User: What surface of the target does this antibody Fv cover? The target is a type II toxin-antitoxin system RelE/ParE family toxin from Citromicrobium.

Target sequence: MTDLVISEAARADLREIVDYIARDNPERAETFLDELLARITAVAEHPQAYPVRTDWPVPVRAAVHRRYLIVFREQEQRVEIARVLHSARDIPAILRDQ

Starting Fv: VH: EVQLVESGGGLVQPGGSLRLSCAASGFTFSNYEIHWVRQAPGKGLEWVGWILPGPGYTDYADSVKGRFTISADTSKNTAYLQMNSLRAEDTAVYYCARDGNYLDYWGQGTLVTVSS VL: DIQMTQSPSSLSASVGDRVTITCRASQDIDNELAWYQQKPGKAPKLLIYSASTLQSGVPSRFSGSGSGTDFTLTISSLQPEDFATYYCQQDFGATLTFGQGTKVEIK

Co-folded model of the target and the binder:
Amino acid sequence: MTDLVISEAARADLREIVDYIARDNPERAETFLDELLARITAVAEHPQAYPVRTDWPVPVRAAVHRRYLIVFREQEQRVEIARVLHSARDIPAILRDQ
Amino acid sequence: EVQLVESGGGLVQPGGSLRLSCAASGFTFSNYEIHWVRQAPGKGLEWVGWILPGPGYTDYADSVKGRFTISADTSKNTAYLQMNSLRAEDTAVYYCARDGNYLDYWGQGTLVTVSS
Amino acid sequence: DIQMTQSPSSLSASVGDRVTITCRASQDIDNELAWYQQKPGKAPKLLIYSASTLQSGVPSRFSGSGSGTDFTLTISSLQPEDFATYYCQQDFGATLTFGQGTKVEIK
Repeated sequence: MTDLVISEAARADLREIVDYIARDNPERAETFLDELLARITAVAEHPQAYPVRTDWPVPVRAAVHRRYLIVFREQEQRVEIARVLHSARDIPAILRDQ
Repeated sequence: EVQLVESGGGLVQPGGSLRLSCAASGFTFSNYEIHWVRQAPGKGLEWVGWILPGPGYTDYADSVKGRFTISADTSKNTAYLQMNSLRAEDTAVYYCARDGNYLDYWGQGTLVTVSS
Repeated sequence: DIQMTQSPSSLSASVGDRVTITCRASQDIDNELAWYQQKPGKAPKLLIYSASTLQSGVPSRFSGSGSGTDFTLTISSLQPEDFATYYCQQDFGATLTFGQGTKVEIK
């Protein structure tokens, strides 16, 4: 049984994304959050389907949803969602500053 | 009420440049991705790239990277496609489209012809 | 890039026929697939998003199904206004790709 943890940083990322969309489109903000949470659940069910990124400064995995990356770790039947970031951002720099 | 109107198409020689405009109305321009999609005569749809006008994030199809640049002017509610080093295979109708939830609104298209 | 392959490339059908078009993704895209209709000289029109949800204003004779890699657009009883070219499109990745299109013609 795989434990799923959404970190404080990832929860903050999710709030920021939802708030950004909701400025103009609150119904879409709600459906997009549902999509991201569903993708996070799917990641936790099969975390090994997402290879460790060797091109990044830390040993993490990523799943893509539209233009967002769900950045996570898997160890000993635990999946931790570390960040949820727009793919156009400088991901290596953000991960180094954690 | 959502409208997108492309302009700037025309005839250009190979190696030339052309800038297309996509004028948007009826929605908060800075908050929606604007996509460029092209269609060569008698062919299917090919995605070119997108911009999120607020933060200015962009990405491009491999076929146009380094030659095309997408930009936006939020004060004018307008996105631009700057096309440089044009080739015959760039001949197409160019559409802009809004990504609300998938590409839900499209402009009418503007024709670009690249020919000697 | 995620490749999208439509089948068939064209078909002929009569008014009232059931029409089925398939789309296959080169990798698992969950349900992140849309269907568009395009008539000659016009821009594409969104029909279905998230594989199976009808866009507002789209007639109920259109339906979508599938997940993962295999997707289907069905028109249950073809109408005269449905003769057009249909495209699938994935929005799972950071980039977008379309299928090559399926032209539906009058028999």

Reply: It covers an arginine-rich patch. Target helices supply Y20, R23, D24, R28, E35 and R39, while strands and loops supply N25 and the stretches from V64 to Y68 and H86 to R89. All structures and binding outcomes here come from computed models of the complex, not from measurement.

I mark binder residues HC for the heavy chain and LC for the light, numbered sequentially along each chain; unmarked residues are the target's. At the start, HC E33, HC D99, LC D30, LC E32 and LC D91 form salt bridges with the group of R39, R66 and R67. Each variant is built on the best design so far, the template.

User: What does HC Y102->D do in CDR-H3?

Reply: It is predicted to bind more weakly, so the template stays. Tyrosine and aspartate both only graze target R66, and the new charge gains no salt bridge. Neighboring HC N101 also stops resting against R28, which may account for the loss.

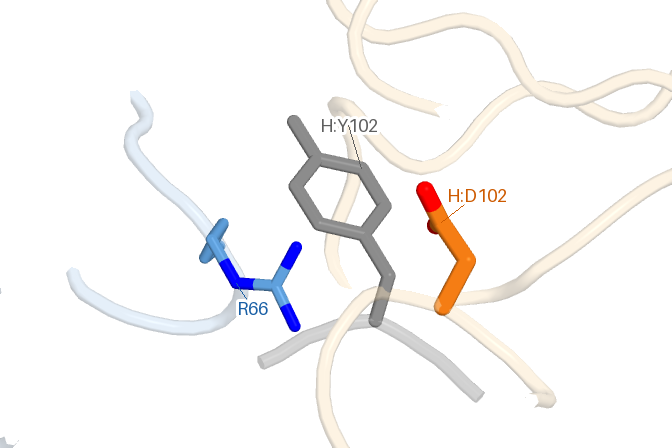
HC Y102->D beside target R66, with the old side chain gray, the new one orange and the target residue blue. Each close-up shows one of several predicted models, with close polar atoms joined by dashes; a bond that most other predictions lack is treated as absent in the text.

User: And HC L52->P, in CDR-H2?

Reply: Computed binding goes down sharply, and leucine stays. It makes only glancing contact with target Y20 and H86, yet the proline variant cannot be placed reliably on the target. Proline restricts the backbone and may distort the loop.

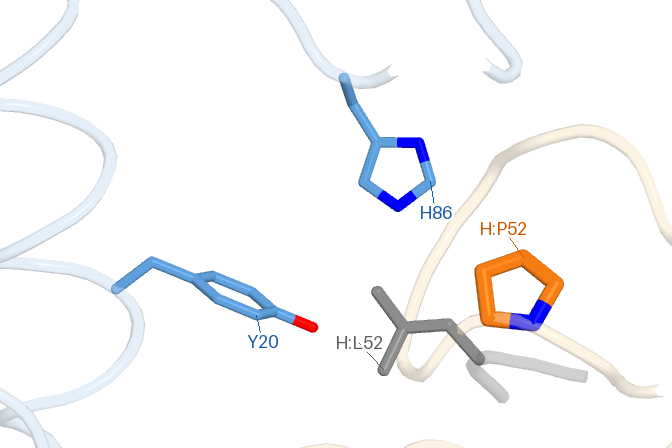
HC L52->P laid onto the template's pose, with target Y20 and H86.

User: What about HC Y32->F in CDR-H1?

Reply: It scores about level with the template and is not adopted. The ring still lies against target D24, but the hydrogen bond to N25 goes with the hydroxyl. Elsewhere, HC D99 loses its salt bridge to R66 and HC G100 its backbone hydrogen bond to R28. A new hydrogen bond from HC Y102 to R66 may partly compensate.

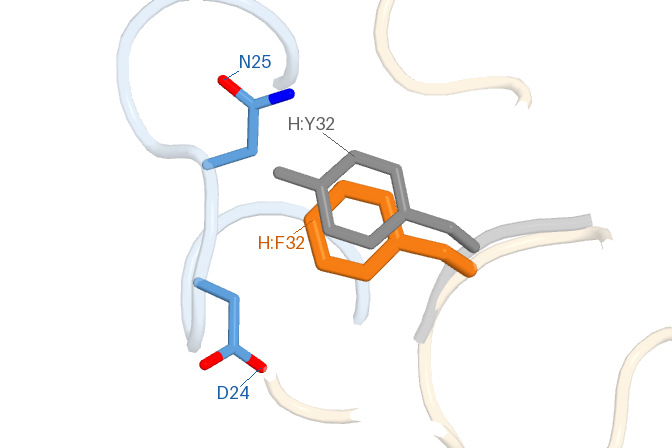
HC Y32->F with target D24 and N25.

User: How does the neighboring swap, HC N31->L, fare?

Reply: Predicted affinity increases greatly, and this variant becomes the template. Asparagine only brushes target Y20, R23 and D24, whereas leucine settles against Y20 and R23. An aromatic ring and the hydrocarbon stem of an arginine offer nonpolar surface, which probably suits leucine better than a polar amide.

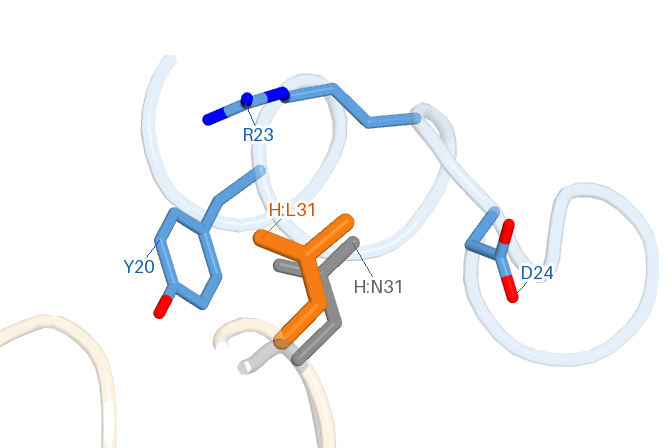
HC N31->L with target Y20, R23 and D24.

User: What happens with LC G93->N in CDR-L3?

Reply: Computed binding is essentially unchanged, so glycine stays. It skims target V64, R66 and R67. Asparagine makes fuller contact with V64, and LC A94 gains a backbone-to-backbone hydrogen bond with R66. The contacts do not explain why these additions bring no benefit.

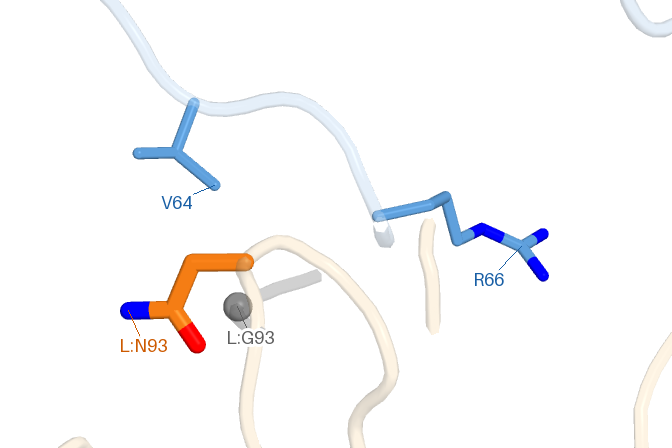
LC G93->N with target V64 and R66.

User: And HC Y57->Q in CDR-H2?

Reply: It scores far below the template and is dropped. Tyrosine lies across target H86, A88 and R89, and with glutamine the model finds no dependable binding arrangement. A flexible amide probably cannot replace the ring's broad surface.

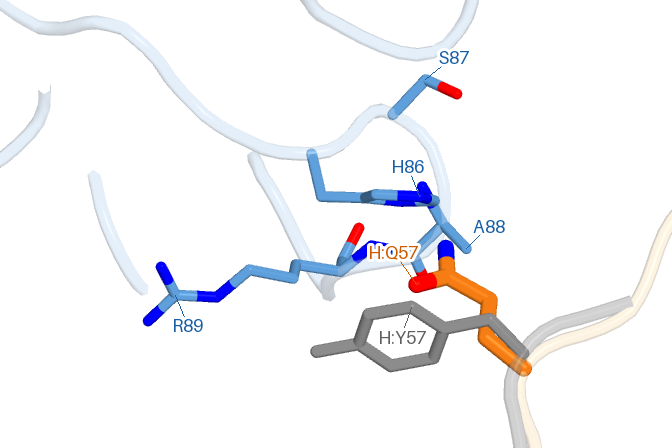
HC Y57->Q laid onto the template's pose, with target H86, S87, A88 and R89.

User: What does LC S50->P do in CDR-L2?

Reply: Predicted affinity hardly moves, and the template stays. Serine scarcely reaches target E35, and proline has no consistent target contact, so there seems to be little to lose at this edge of the interface.

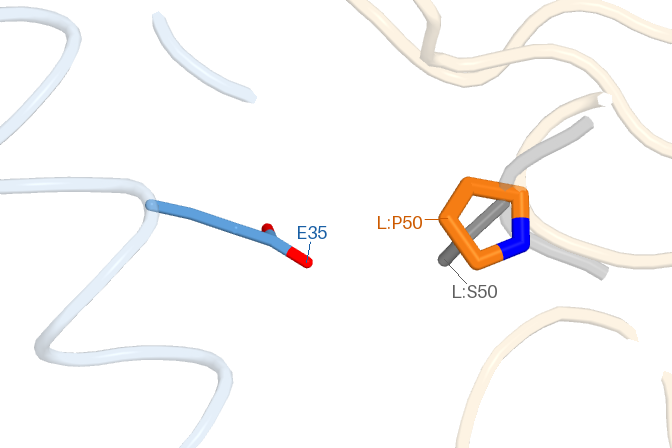
LC S50->P with target E35.

User: What about HC Y57->I?

Reply: It is predicted to bind much more weakly, and tyrosine is kept. The ring's fit against target H86, A88 and R89 again gives way to an uncertain placement. Since both polar glutamine and nonpolar isoleucine fall short, the site probably depends on tyrosine's flat shape and reach.

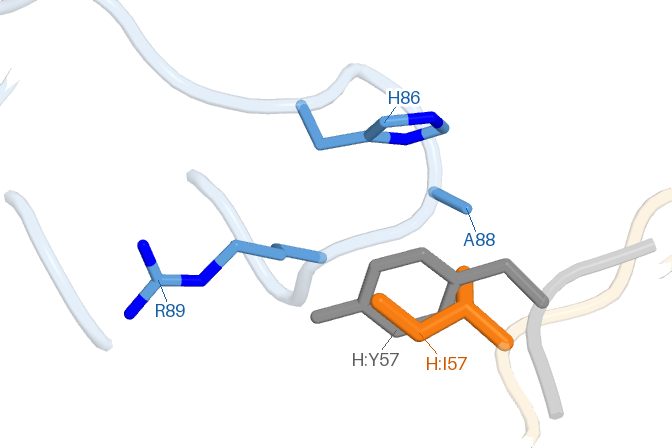
HC Y57->I with target H86, A88 and R89.

User: How does HC Y32->A + HC Y102->W fare?

Reply: The pair is predicted to impair binding, and neither swap is kept. In this template, HC Y32 hydrogen-bonds to the side chain and backbone of target D24 and rests against D24 and N25; alanine loses all of that. Tryptophan at HC 102 still leans on R66 but lacks the hydrogen bond that tyrosine now makes there.

Elsewhere, HC L31 gains contact with D24, and LC E32 gains a salt bridge to R39 and escapes the like charge of E35. The lost tyrosine contacts may outweigh these gains, but the cost cannot be assigned to either swap alone.

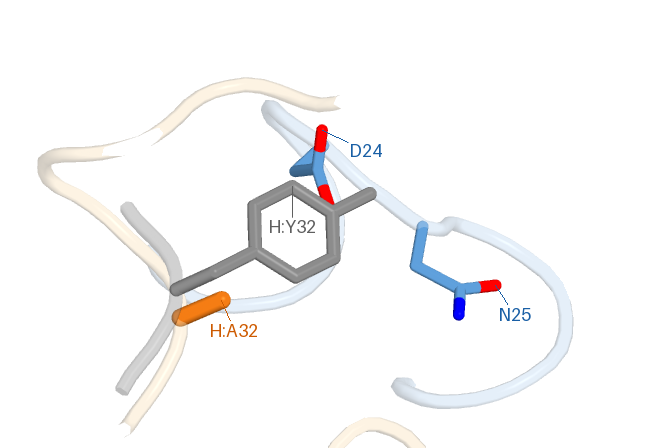
HC Y32->A with target D24 and N25.

User: And HC G54->N in CDR-H2?

Reply: Predicted affinity decreases steeply, so glycine stays. It has no stable target contact, while asparagine adds a backbone hydrogen bond to target Y20, so the contacts do not explain the drop. The loop may need glycine's small size or unusual backbone angles.

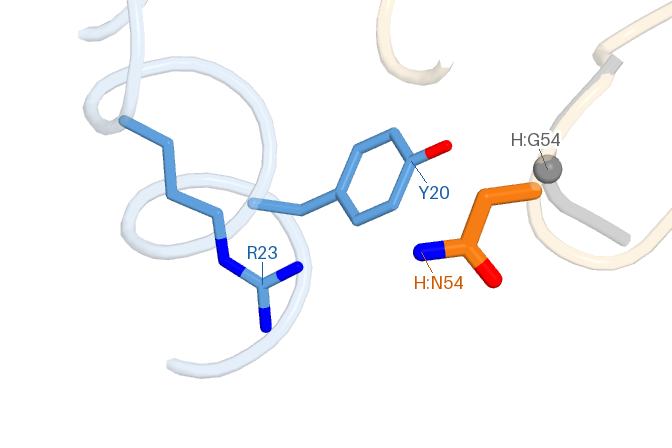
HC G54->N with target Y20 and R23.

User: What comes of HC E33->Y + LC A94->S?

Reply: This variant is predicted to bind more tightly, and both swaps enter the template. In CDR-H1, tyrosine gives up glutamate's salt bridge to target R67 but stays against that arginine and adds a hydrogen bond to H86. In CDR-L3, alanine only grazes V64, R66 and R67, while serine hydrogen-bonds to S87.

Packing also appears between HC L31 and D24, LC E32 and R66, and LC F92 and V64, though it is lost between LC D91 and R66. The new contacts plausibly repay the lost charge pair, but neither swap can be credited separately.

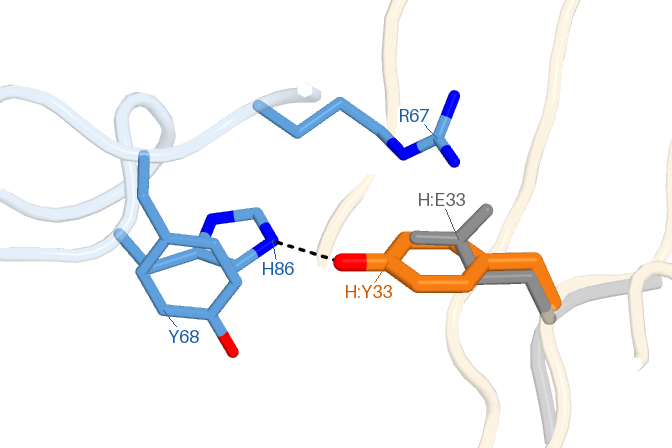
HC E33->Y with target R67, Y68 and H86.

User: What does LC E32->L do in CDR-L1?

Reply: Computed binding goes up, making this the template. Glutamate forms a salt bridge with target R66 but also sits near the negative E35. Leucine keeps the packing against H65 and R66 without any charge. Relief from repulsion may be worth more here than the salt bridge.

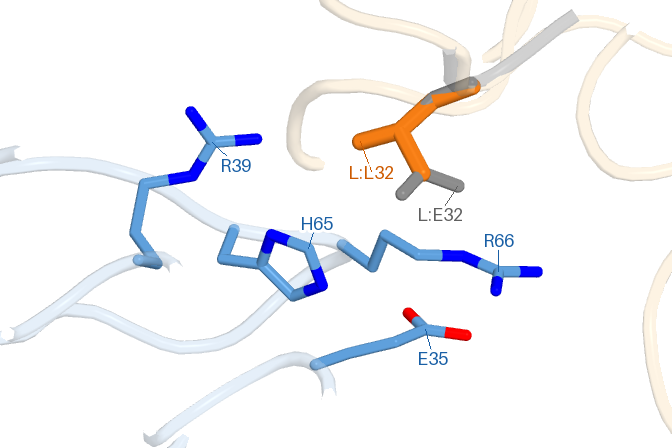
LC E32->L with target E35, R39, H65 and R66.

User: And LC L32->V at the same position?

Reply: It scores about the same as the template, so leucine stays. The shorter valine keeps contact with target R66 and loses H65. That fits the idea that shedding the negative charge matters more than the exact size of the nonpolar replacement.

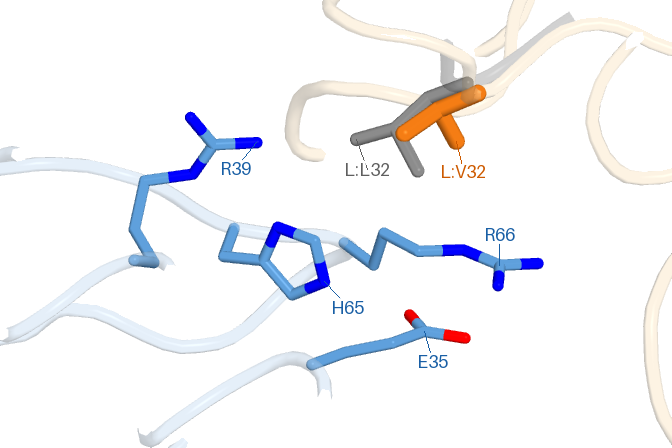
LC L32->V with target E35, R39, H65 and R66.

User: How about LC F92->N in CDR-L3?

Reply: Predicted affinity decreases, and the swap is dropped. Phenylalanine nestles against target R39 and V64, and its backbone hydrogen-bonds to that of R66. Asparagine only skims V64, H65 and R66. Nearby, LC G93 shifts its backbone hydrogen bond from R67 to R66, and LC D91 gains packing with R66, apparently too little to replace the ring.

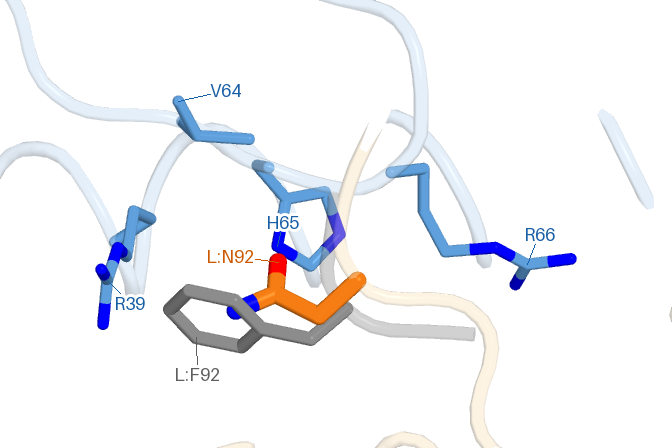
LC F92->N with target R39, V64, H65 and R66.

User: What happens with HC Y102->N?

Reply: It scores below the template, which keeps its tyrosine. The ring lies against target R66, whereas asparagine hardly reaches it. Together with the aspartate variant, this suggests that short polar side chains serve this position less well than tyrosine.

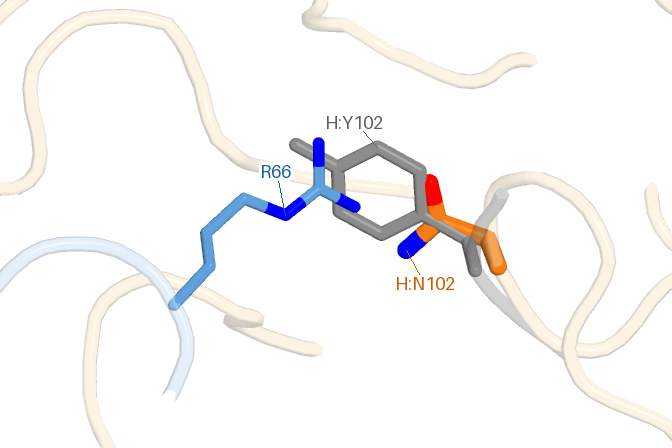
HC Y102->N with target R66.

User: And HC N101->W, next to it in CDR-H3?

Reply: Computed binding goes down, so asparagine stays. It hydrogen-bonds to target R28 and R66 and rests against R28. Tryptophan contacts R28 and T31 but loses those bonds, while HC T28 loses its packing with D24 and LC L32 with H65. The bulky ring may nudge the wider interface out of place.

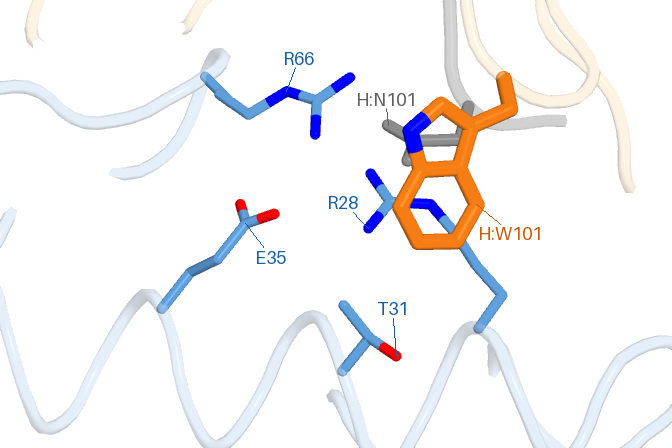
HC N101->W with target R28, T31, E35 and R66.

User: What does HC G54->T + LC F92->G do?

Reply: The pair is predicted to impair binding severely, and the template stays. HC G54 lightly touches target Y20, and threonine adds a backbone hydrogen bond to it. Glycine at LC 92 loses the packing with R39 and V64 and the backbone bond to R66, leaving faint contact with V64. Both positions also fare poorly with asparagine, so either swap could contribute.

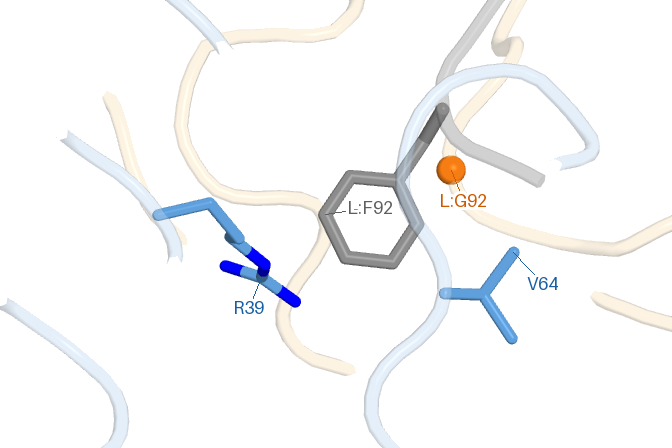
LC F92->G with target R39 and V64.

User: Which design is best overall?

Reply: The template carrying HC N31->L + HC E33->Y + LC E32->L + LC A94->S. It scores far above the start, and its interface is modelled with confidence.

Final Fv: VH: EVQLVESGGGLVQPGGSLRLSCAASGFTFSLYYIHWVRQAPGKGLEWVGWILPGPGYTDYADSVKGRFTISADTSKNTAYLQMNSLRAEDTAVYYCARDGNYLDYWGQGTLVTVSS VL: DIQMTQSPSSLSASVGDRVTITCRASQDIDNLLAWYQQKPGKAPKLLIYSASTLQSGVPSRFSGSGSGTDFTLTISSLQPEDFATYYCQQDFGSTLTFGQGTKVEIK

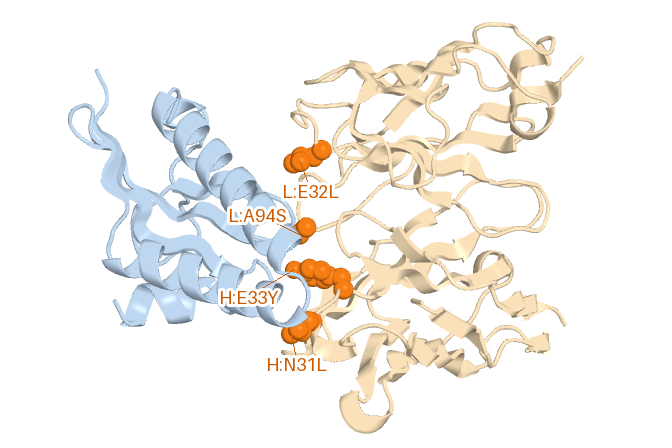
The whole final complex, with the target pale blue, the binder pale orange and the side chains that differ from the start as orange spheres.

User: What does this target want from a binder?

Reply: The predictions favor nonpolar and aromatic packing around well-placed acids. Along the target helix bearing Y20, R23 and D24, they favor leucine at HC 31, the clearest single gain, with HC T28 and HC Y32 hydrogen-bonding to D24. They also favor rings: HC Y57 over H86, A88 and R89, HC Y102 against R66, and LC F92 against R39 and V64. HC Y33 and LC S94 are favored as a pair, and both lie against R67 in the final model, as does HC W50.

The salt bridges that remain are LC D30 with R39, HC D99 with R67, and LC D91 with R66 and R67, though no variant tests those acids. At LC 32, close to target E35, leucine or valine is preferred to an acid. HC 101 does better with a small hydrogen-bonding amide than with tryptophan.

The predictions argue against proline at HC 52, enlarging HC G54, and trading the rings at HC 57, HC 102 or LC 92 for smaller side chains. They also caution against adding acids simply because the target is rich in arginine, since a negative charge appears to need a partner within reach and no like charge beside it.